A glutamine on a short helix lay at the center of the site on this lipoprotein target, with a proline beside it, a strand edge on one side and a polar loop on the other. The binder was a nanobody. All structures and changes in binding were computed, and none was measured at the bench.

Target: MKFNKLAVIFLTLSLCGCSKDYNIEPNKLPIAYIGKEYNQTLKITGGRVIPQSFEVKDNFPSDMNISIEPIDQNEADAYNNLKISGVPKHKGTFTINIYASFYAGGDDKLNKTYEFVVKE

Starting nanobody: QVQLQESGGGLVQPGGSLRLSCAASGSISNGYLVGWYRQAPGKQREPVAISLSPLVSLYAEPVKGRFTISRDNAQNKVYLQMNSLKPEDTAVYYCWLKRGVSPSMSWGQGTQVTVSS

Predicted starting complex, target first:
């Protein structure tokens, strides 16, 4: 019992050294509606995104009419401030995977999967 | 897929200058990311410079103030002007291009830069 507390304290000190977290807001995307304008900002925090490391993968149909892009490409932190926008053409539940690496982040990455729900 | 070919590498003395060129097989639009990586012997490939847009460029700390990236949209070329070269700049330099948020990058074949007495 007493040695377990010392081991836990030692492990938590090691974990504190690795506690820097990259995050993306919002945690969940608002529901979208067919034919209605959608506009949602995304903000990545914890570090500055390496622009060439930033990737978006989705399972949208080719005519979905939803894009993800920087709000302002002319900013040094352009890939920390993004928007999802457009007028969706298909109902259903889709996925958007966002991957990013960070300056001075070592091996730490952001890998976020959103559900993108489109209702009638 | 856009193909990329670097040129302009060579042997240069410390303090010297080189201008690298990267020729693209297709148009480079304003929304493309273009840049340079380098790989020294025994090291991982590391970023050097990136053009986010015609207005914004970013540089790795070791090259700030010495290297300048530029674009020539009329000729579909990207350049890296390298001044005040140091032995630690010795590497193979790779041009790359990425279309916005797409997961795929195009890479050139690389050009050797050697900085030595």
């Amino acid at each position: 019992m007493k040695f377990n507390k010392l081991a836990v304290i030692f492990l938590t000190l090691s974990l504190c050294g690795c506690s820097k977290d990259y995050n993306i807001e919002p945690n969940k995307l608002p529901i979208a509606y067919i034919g209605k304008e959608y506009n949602q900002t995304l903000k990545i925090t914890g570090g500055r995104v390496i622009p060439q490391s930033f990737e978006v993968k989705d399972n949208f149909p080719s005519d979905m009419n939803i894009s993800i892009e920087p709000i302002d490409q002319n900013e040094a932190d352009a890939y920390n401030n993004l928007k999802i926008s457009g007028v969706p053409k298909h109902k259903g539940t889709f996925t958007i995977n966002i991957y990013a690496s960070f300056y001075a982040g070592g091996d730490d990455k952001l890998n976020k999967t959103y559900e993108f729900v489109v209702k009638e | 897929q856009v193909q990329l070919q670097e040129s302009g590498g060579g042997l240069v003395q410390p303090g010297g200058s080189l201008r690298l060129s990267c020729a693209a097989s297709g148009s480079i639009s304003n929304g493309y990311l273009v840049g340079w990586y380098r790989q020294a012997p025994g090291k991982q490939r590391e970023p050097v410079a990136i053009s986010l847009s015609p207005l914004v460029s970013l540089y790795a700390e070791p090259v700030k103030g010495r290297f300048t990236i530029s674009r020539d949209n009329a000729q579909n070329k990207v350049y890296l002007q390298m001044n005040s070269l140091k032995p630690e700049d010795t590497a193979v330099y790779y041009c790359w291009l990425k279309r916005g948020v797409s997961p795929s990058m195009s890479w050139g074949q690389g050009t050797q830069v050697t900085v030595s007495s």

Residues are numbered sequentially along each chain, not by an antibody scheme. Initially, the nanobody's Tyr37, Ile50, Trp96 and Lys98 surrounded target Gln52. CDR2 reached toward target Gln73 and Asn74, while CDR3 ran along the strand from target Phe54 to Lys57. Each mutant was built from, and compared with, the parent sequence, meaning the best design up to that point.

The first replacement was V101R in CDR3, where the valine lay against target Phe54 and Val56 and shared a backbone hydrogen bond with the latter. This mutant behaved as a severely compromised binder in the prediction. It could not be placed reliably, probably because a long, charged side chain suited this nonpolar patch poorly.

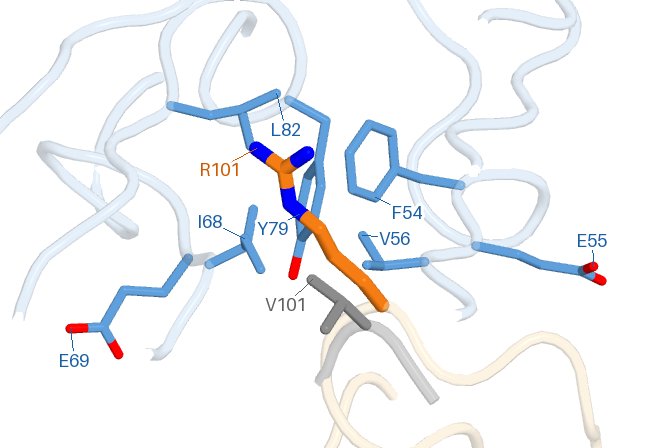
V101R overlaid on the parent's pose, with the old side chain gray, the new one orange and target residues, including Phe54 and Val56, blue. These views use one predicted model apiece and draw its polar contacts as dashes; the text goes by what most predictions agree on, which may be fewer bonds.

L52F enlarged a CDR2 leucine that touched target Pro51 and Ala76 and whose backbone bonded to target Gln73. It appeared highly unfavorable to modelled binding. No dependable complex emerged, suggesting too little room for an aromatic ring.

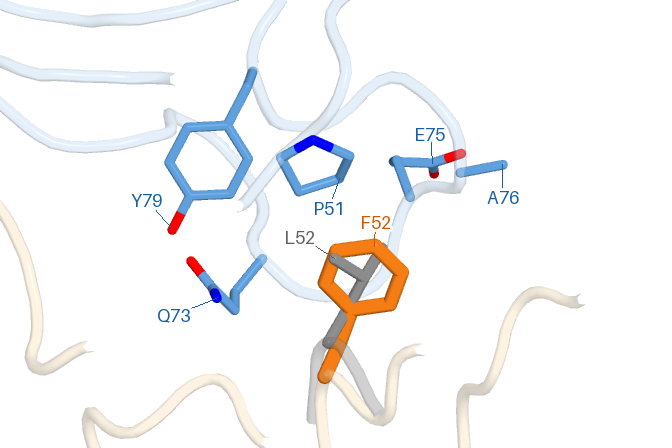
L52F overlaid on the parent's pose near target Pro51, Gln73 and Ala76.

S102K replaced a CDR3 serine that only grazed target Phe54. The predicted effect was an improvement, and this mutant became the parent sequence. The lysine merely brushed target Val56, so its contacts did not explain the gain.

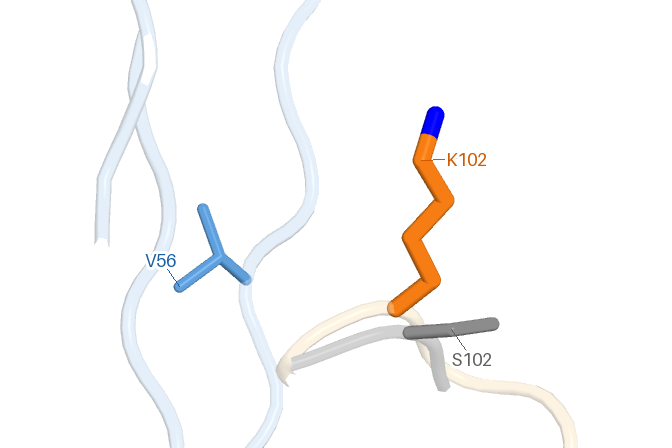
S102K beside target Val56.

V56A+P103V altered a CDR2 valine resting on target Asn74 and a CDR3 proline resting on target Glu55 and Lys57. Predicted affinity rose, and both replacements were carried forward. Ala56 still met Asn74, whereas Val103 found no lasting partner. The nanobody's Gly31 backbone now bonded to target Gln73 and its Leu58 reached target Pro51, although Lys98 lost a bond to the target Phe54 backbone. Lys102 lay against target Val56 and formed a salt bridge with target Asp58. The loops may have settled better, but neither replacement could be credited alone.

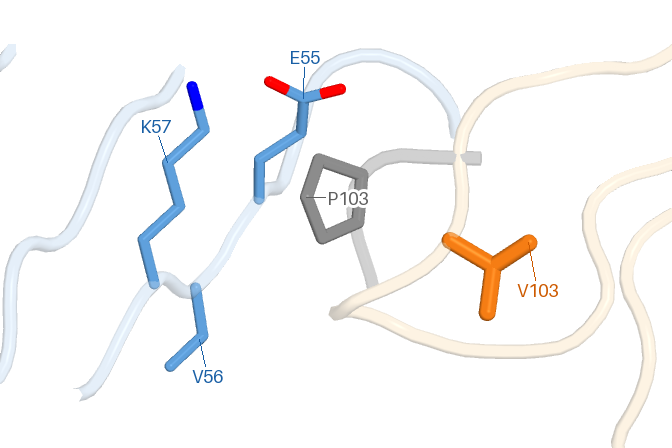
P103V beside target Glu55, Val56 and Lys57.

I50T+V101G trimmed the CDR2 isoleucine covering target Pro51 and Gln52, together with the valine on the target strand. The mutant was modelled as a much poorer binder. Thr50 hydrogen-bonded to Gln52 and Gly101 kept its backbone bond, but both positions lost their nonpolar packing, and the Lys102 salt bridge disappeared. New hydrogen bonds apparently could not make up for these losses.

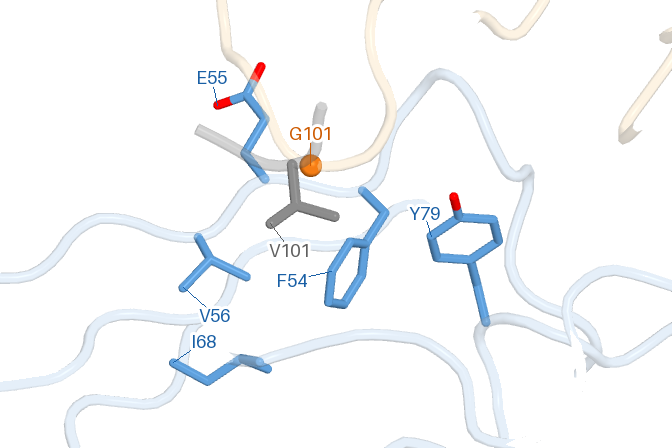
V101G near target Phe54 and Val56.

L33F+L58D changed a CDR1 leucine touching target Pro51 and Tyr79 and a CDR2 leucine touching target Pro51 and Ala76. The pair seemed very damaging to predicted binding. The pose became uncertain; added bulk or a charge beside the proline could each have been responsible.

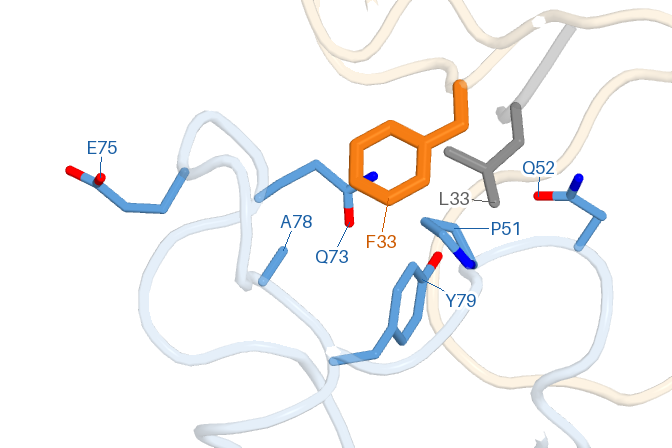
L33F near target Pro51 and Tyr79.

K102S+M105E removed the lysine paired with target Asp58 and a CDR3 methionine lying against target Gln52. The computed effect was a large reduction in binding. Ser102 scarcely reached target Val56, Glu105 had no stable contact, and the nanobody shifted, pulling its Tyr37 off Gln52. Losing support at both the strand and the helix was a plausible cause.

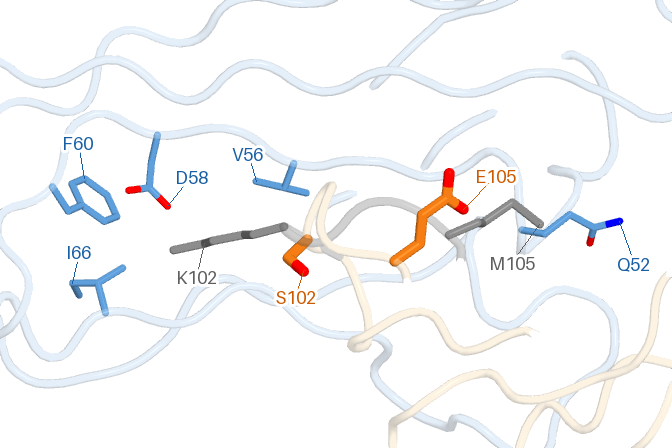
K102S+M105E with target Gln52, Val56 and Asp58.

K98R exchanged the CDR3 lysine that rested against target Gln52. Predicted affinity fell. The arginine bonded to the backbone of target Gln52 and Phe54 and touched target Glu55, but no longer packed against the glutamine. That fit may have been worth more than the added hydrogen bonds.

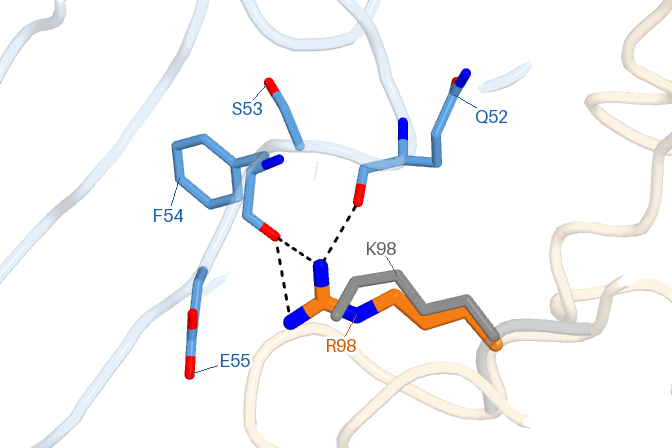
K98R with target Gln52, Phase-adjacent residues Ser53 and Glu55, and Phe54.

I50T+K98S shortened two side chains bordering target Gln52, of which the isoleucine also covered target Pro51. The mutant behaved as a far weaker binder in the model. No reliable pose was found, perhaps because small polar residues left the helix poorly enclosed.

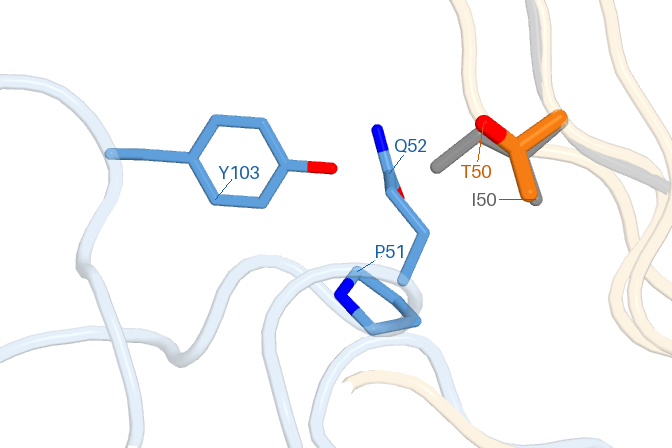
I50T overlaid on the parent's pose near target Pro51 and Gln52.

L52V+A56P replaced the CDR2 leucine at target Pro51 and Gln73 and the alanine at target Asn74. The combination appeared strongly unfavorable to computed binding. Its placement was unresolved, and either the shorter side chain or a loop constrained by proline might have been the cause.

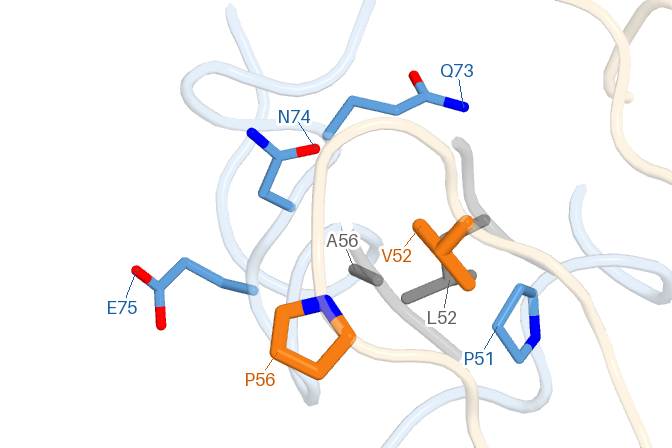
L52V+A56P overlaid on the parent's pose near target Pro51, Gln73 and Asn74.

L52P changed the same leucine alone, again at target Pro51 and Gln73. The predicted effect was a reduction in binding. Pro52 kept the backbone bond and leaned against Gln73, but neither it nor the nanobody's Leu58 touched Pro51. Uncovering the target proline probably accounted for the decline.

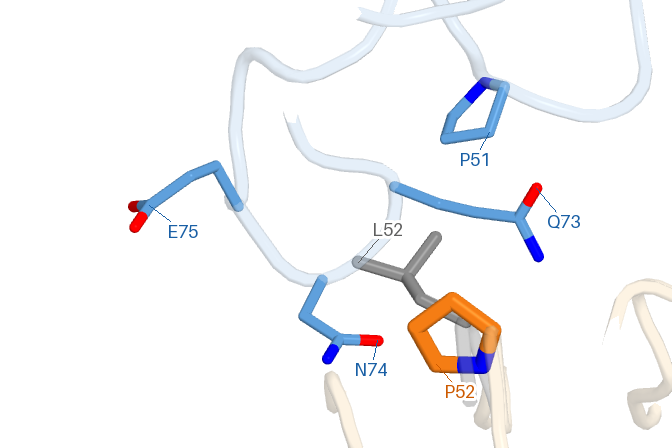
L52P between target Pro51 and Gln73.

G31Q added a side chain to the CDR1 glycine whose backbone bonded to target Gln73. Predicted affinity was essentially maintained, and the parent sequence was kept. The bond survived, as was reasonable for a main-chain interaction. The nanobody's Leu58 lost contact with target Pro51, so that contact alone seemed dispensable.

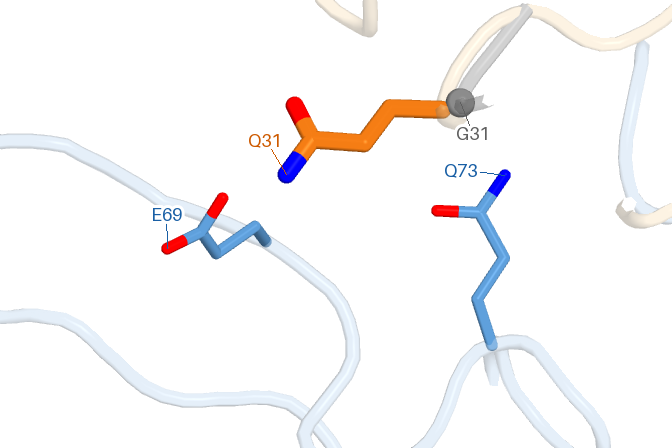
G31Q near target Glu69 and Gln73.

L52V+L55M combined a replacement of the leucine on target Pro51 with one of a CDR2 leucine that only skimmed target Asn74. The mutant was predicted to be a greatly compromised binder. Val52 retained the bond to target Gln73 but fell short of Pro51, and Met55 made no consistent contact. This again pointed to the reach of Leu52, although the methionine could have contributed.

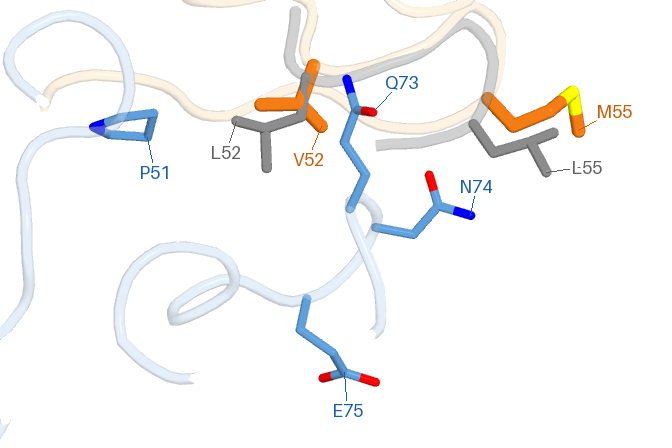
L52V+L55M near target Pro51, Gln73 and Asn74.

L52S+K102N removed both the leucine on target Pro51 and the lysine on target Val56 and Asp58. The pair seemed highly detrimental to modelled binding. No trustworthy pose remained, consistent with losing nonpolar contact and charge pairing at once.

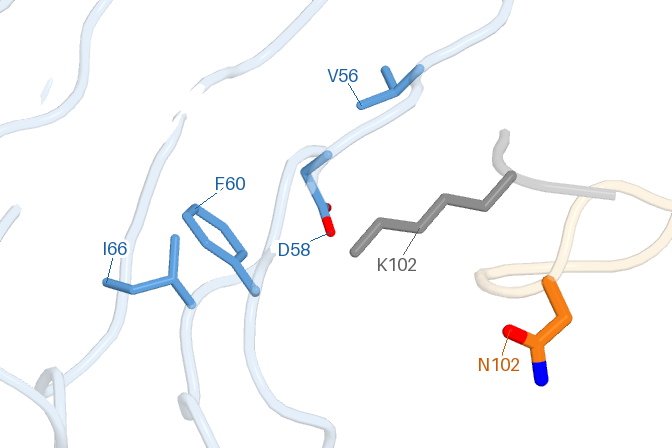
K102N overlaid on the parent's pose near target Val56 and Asp58.

L33F+K98T altered the leucine between target Pro51 and Tyr79 and the lysine against target Gln52. The computed effect was a steep loss of binding. The model could not settle on a complex, and crowding at one position could not be distinguished from lost reach at the other.

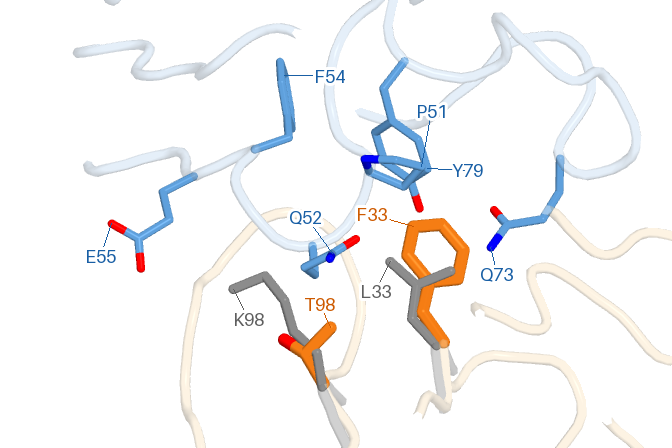
L33F+K98T overlaid on the parent's pose near target Pro51, Gln52 and Tyr79.

K102M put an uncharged chain of similar length in place of the lysine at target Val56 and Asp58. Predicted affinity dropped sharply. The methionine held no steady contact and the nanobody's Gly31 lost its bond to target Gln73, while its Val101 gained contacts with target Ile68 and Tyr79. This single replacement suggested that the positive charge mattered, and that length was not enough.

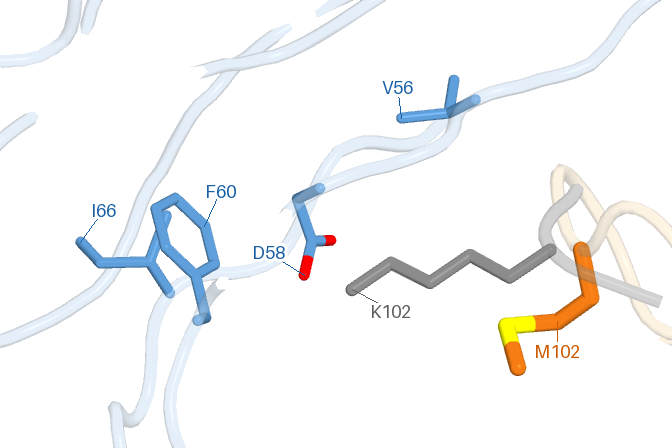
K102M near target Val56 and Asp58.

L33N exchanged the leucine on target Pro51 and Tyr79 for a polar residue of similar size. The mutant behaved as a much weaker binder in the prediction. It had no well-defined pose, implying that the two target rings needed a nonpolar partner.

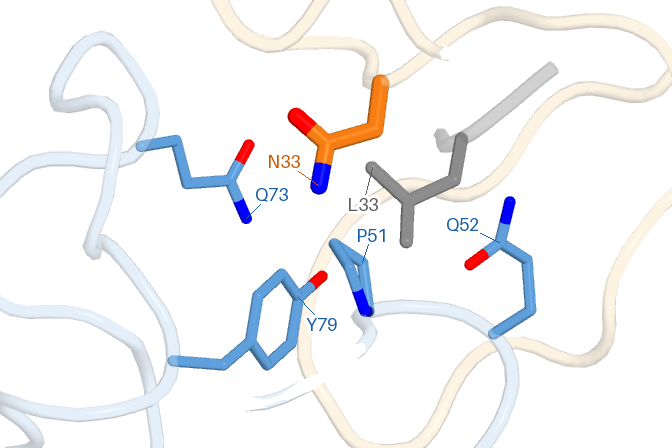
L33N near target Pro51 and Tyr79.

G31N+L33F changed the CDR1 glycine bonded to target Gln73 and the leucine on target Pro51 and Tyr79. The pair appeared very unfavorable to predicted binding. Placement was again uncertain. Since position 31 had tolerated glutamine, the phenylalanine was the likelier cause, though it was never tested alone.

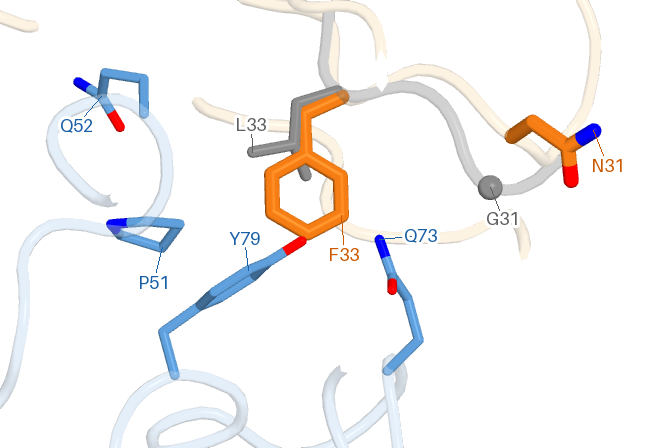
G31N+L33F overlaid on the parent's pose near target Pro51, Gln73 and Tyr79.

L33V+V101S shortened the leucine on target Pro51 and Tyr79 and the valine on target Phe54 and Val56. The modelled effect was a large reduction in binding. No convincing complex formed, presumably because one or both nonpolar patches were left underfilled.

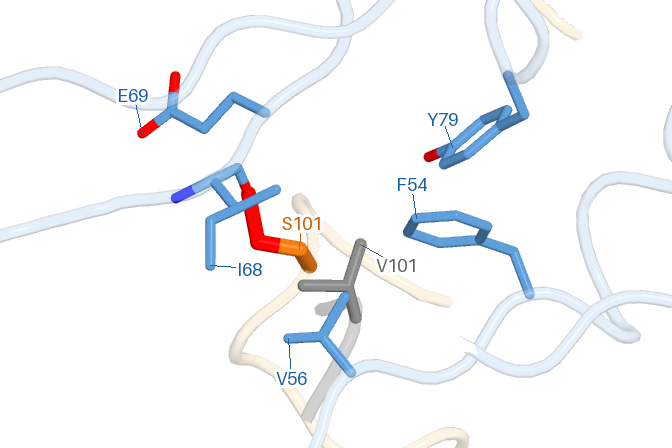
V101S near target Phe54 and Val56.

The best design overall was therefore V56A+S102K+P103V. It was predicted to bind far better than the starting nanobody, with a confidently modelled interface.

Final nanobody: QVQLQESGGGLVQPGGSLRLSCAASGSISNGYLVGWYRQAPGKQREPVAISLSPLASLYAEPVKGRFTISRDNAQNKVYLQMNSLKPEDTAVYYCWLKRGVKVSMSWGQGTQVTVSS

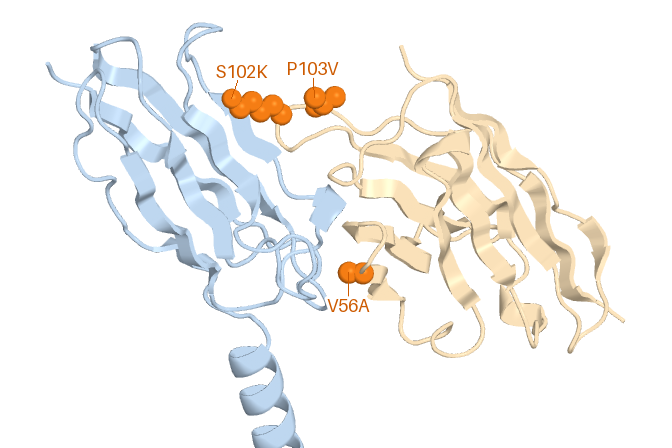
The final complex, with the target pale blue, the nanobody pale orange and side chains differing from the start as orange spheres.

The predictions favored a binder that covered target Pro51 with medium-sized aliphatic side chains, notably Leu33, Ile50 and Leu52, and enclosed target Gln52 with Tyr37, Trp96, Lys98 and Met105. Along the strand, they favored a compact nonpolar residue at binder position 101, backbone-bonded to target Val56, followed by a lysine able to reach target Asp58. The target loop at Gln73 and Asn74 was held by hydrogen bonds from the binder's Ser53 and the backbone at positions 31 and 52, and accepted a small alanine at binder position 56. The changes to avoid were bulkier, shorter or polar side chains over Pro51, a large charged residue at position 101, loss of the positive charge at 102, and trading close packing for extra hydrogen bonds.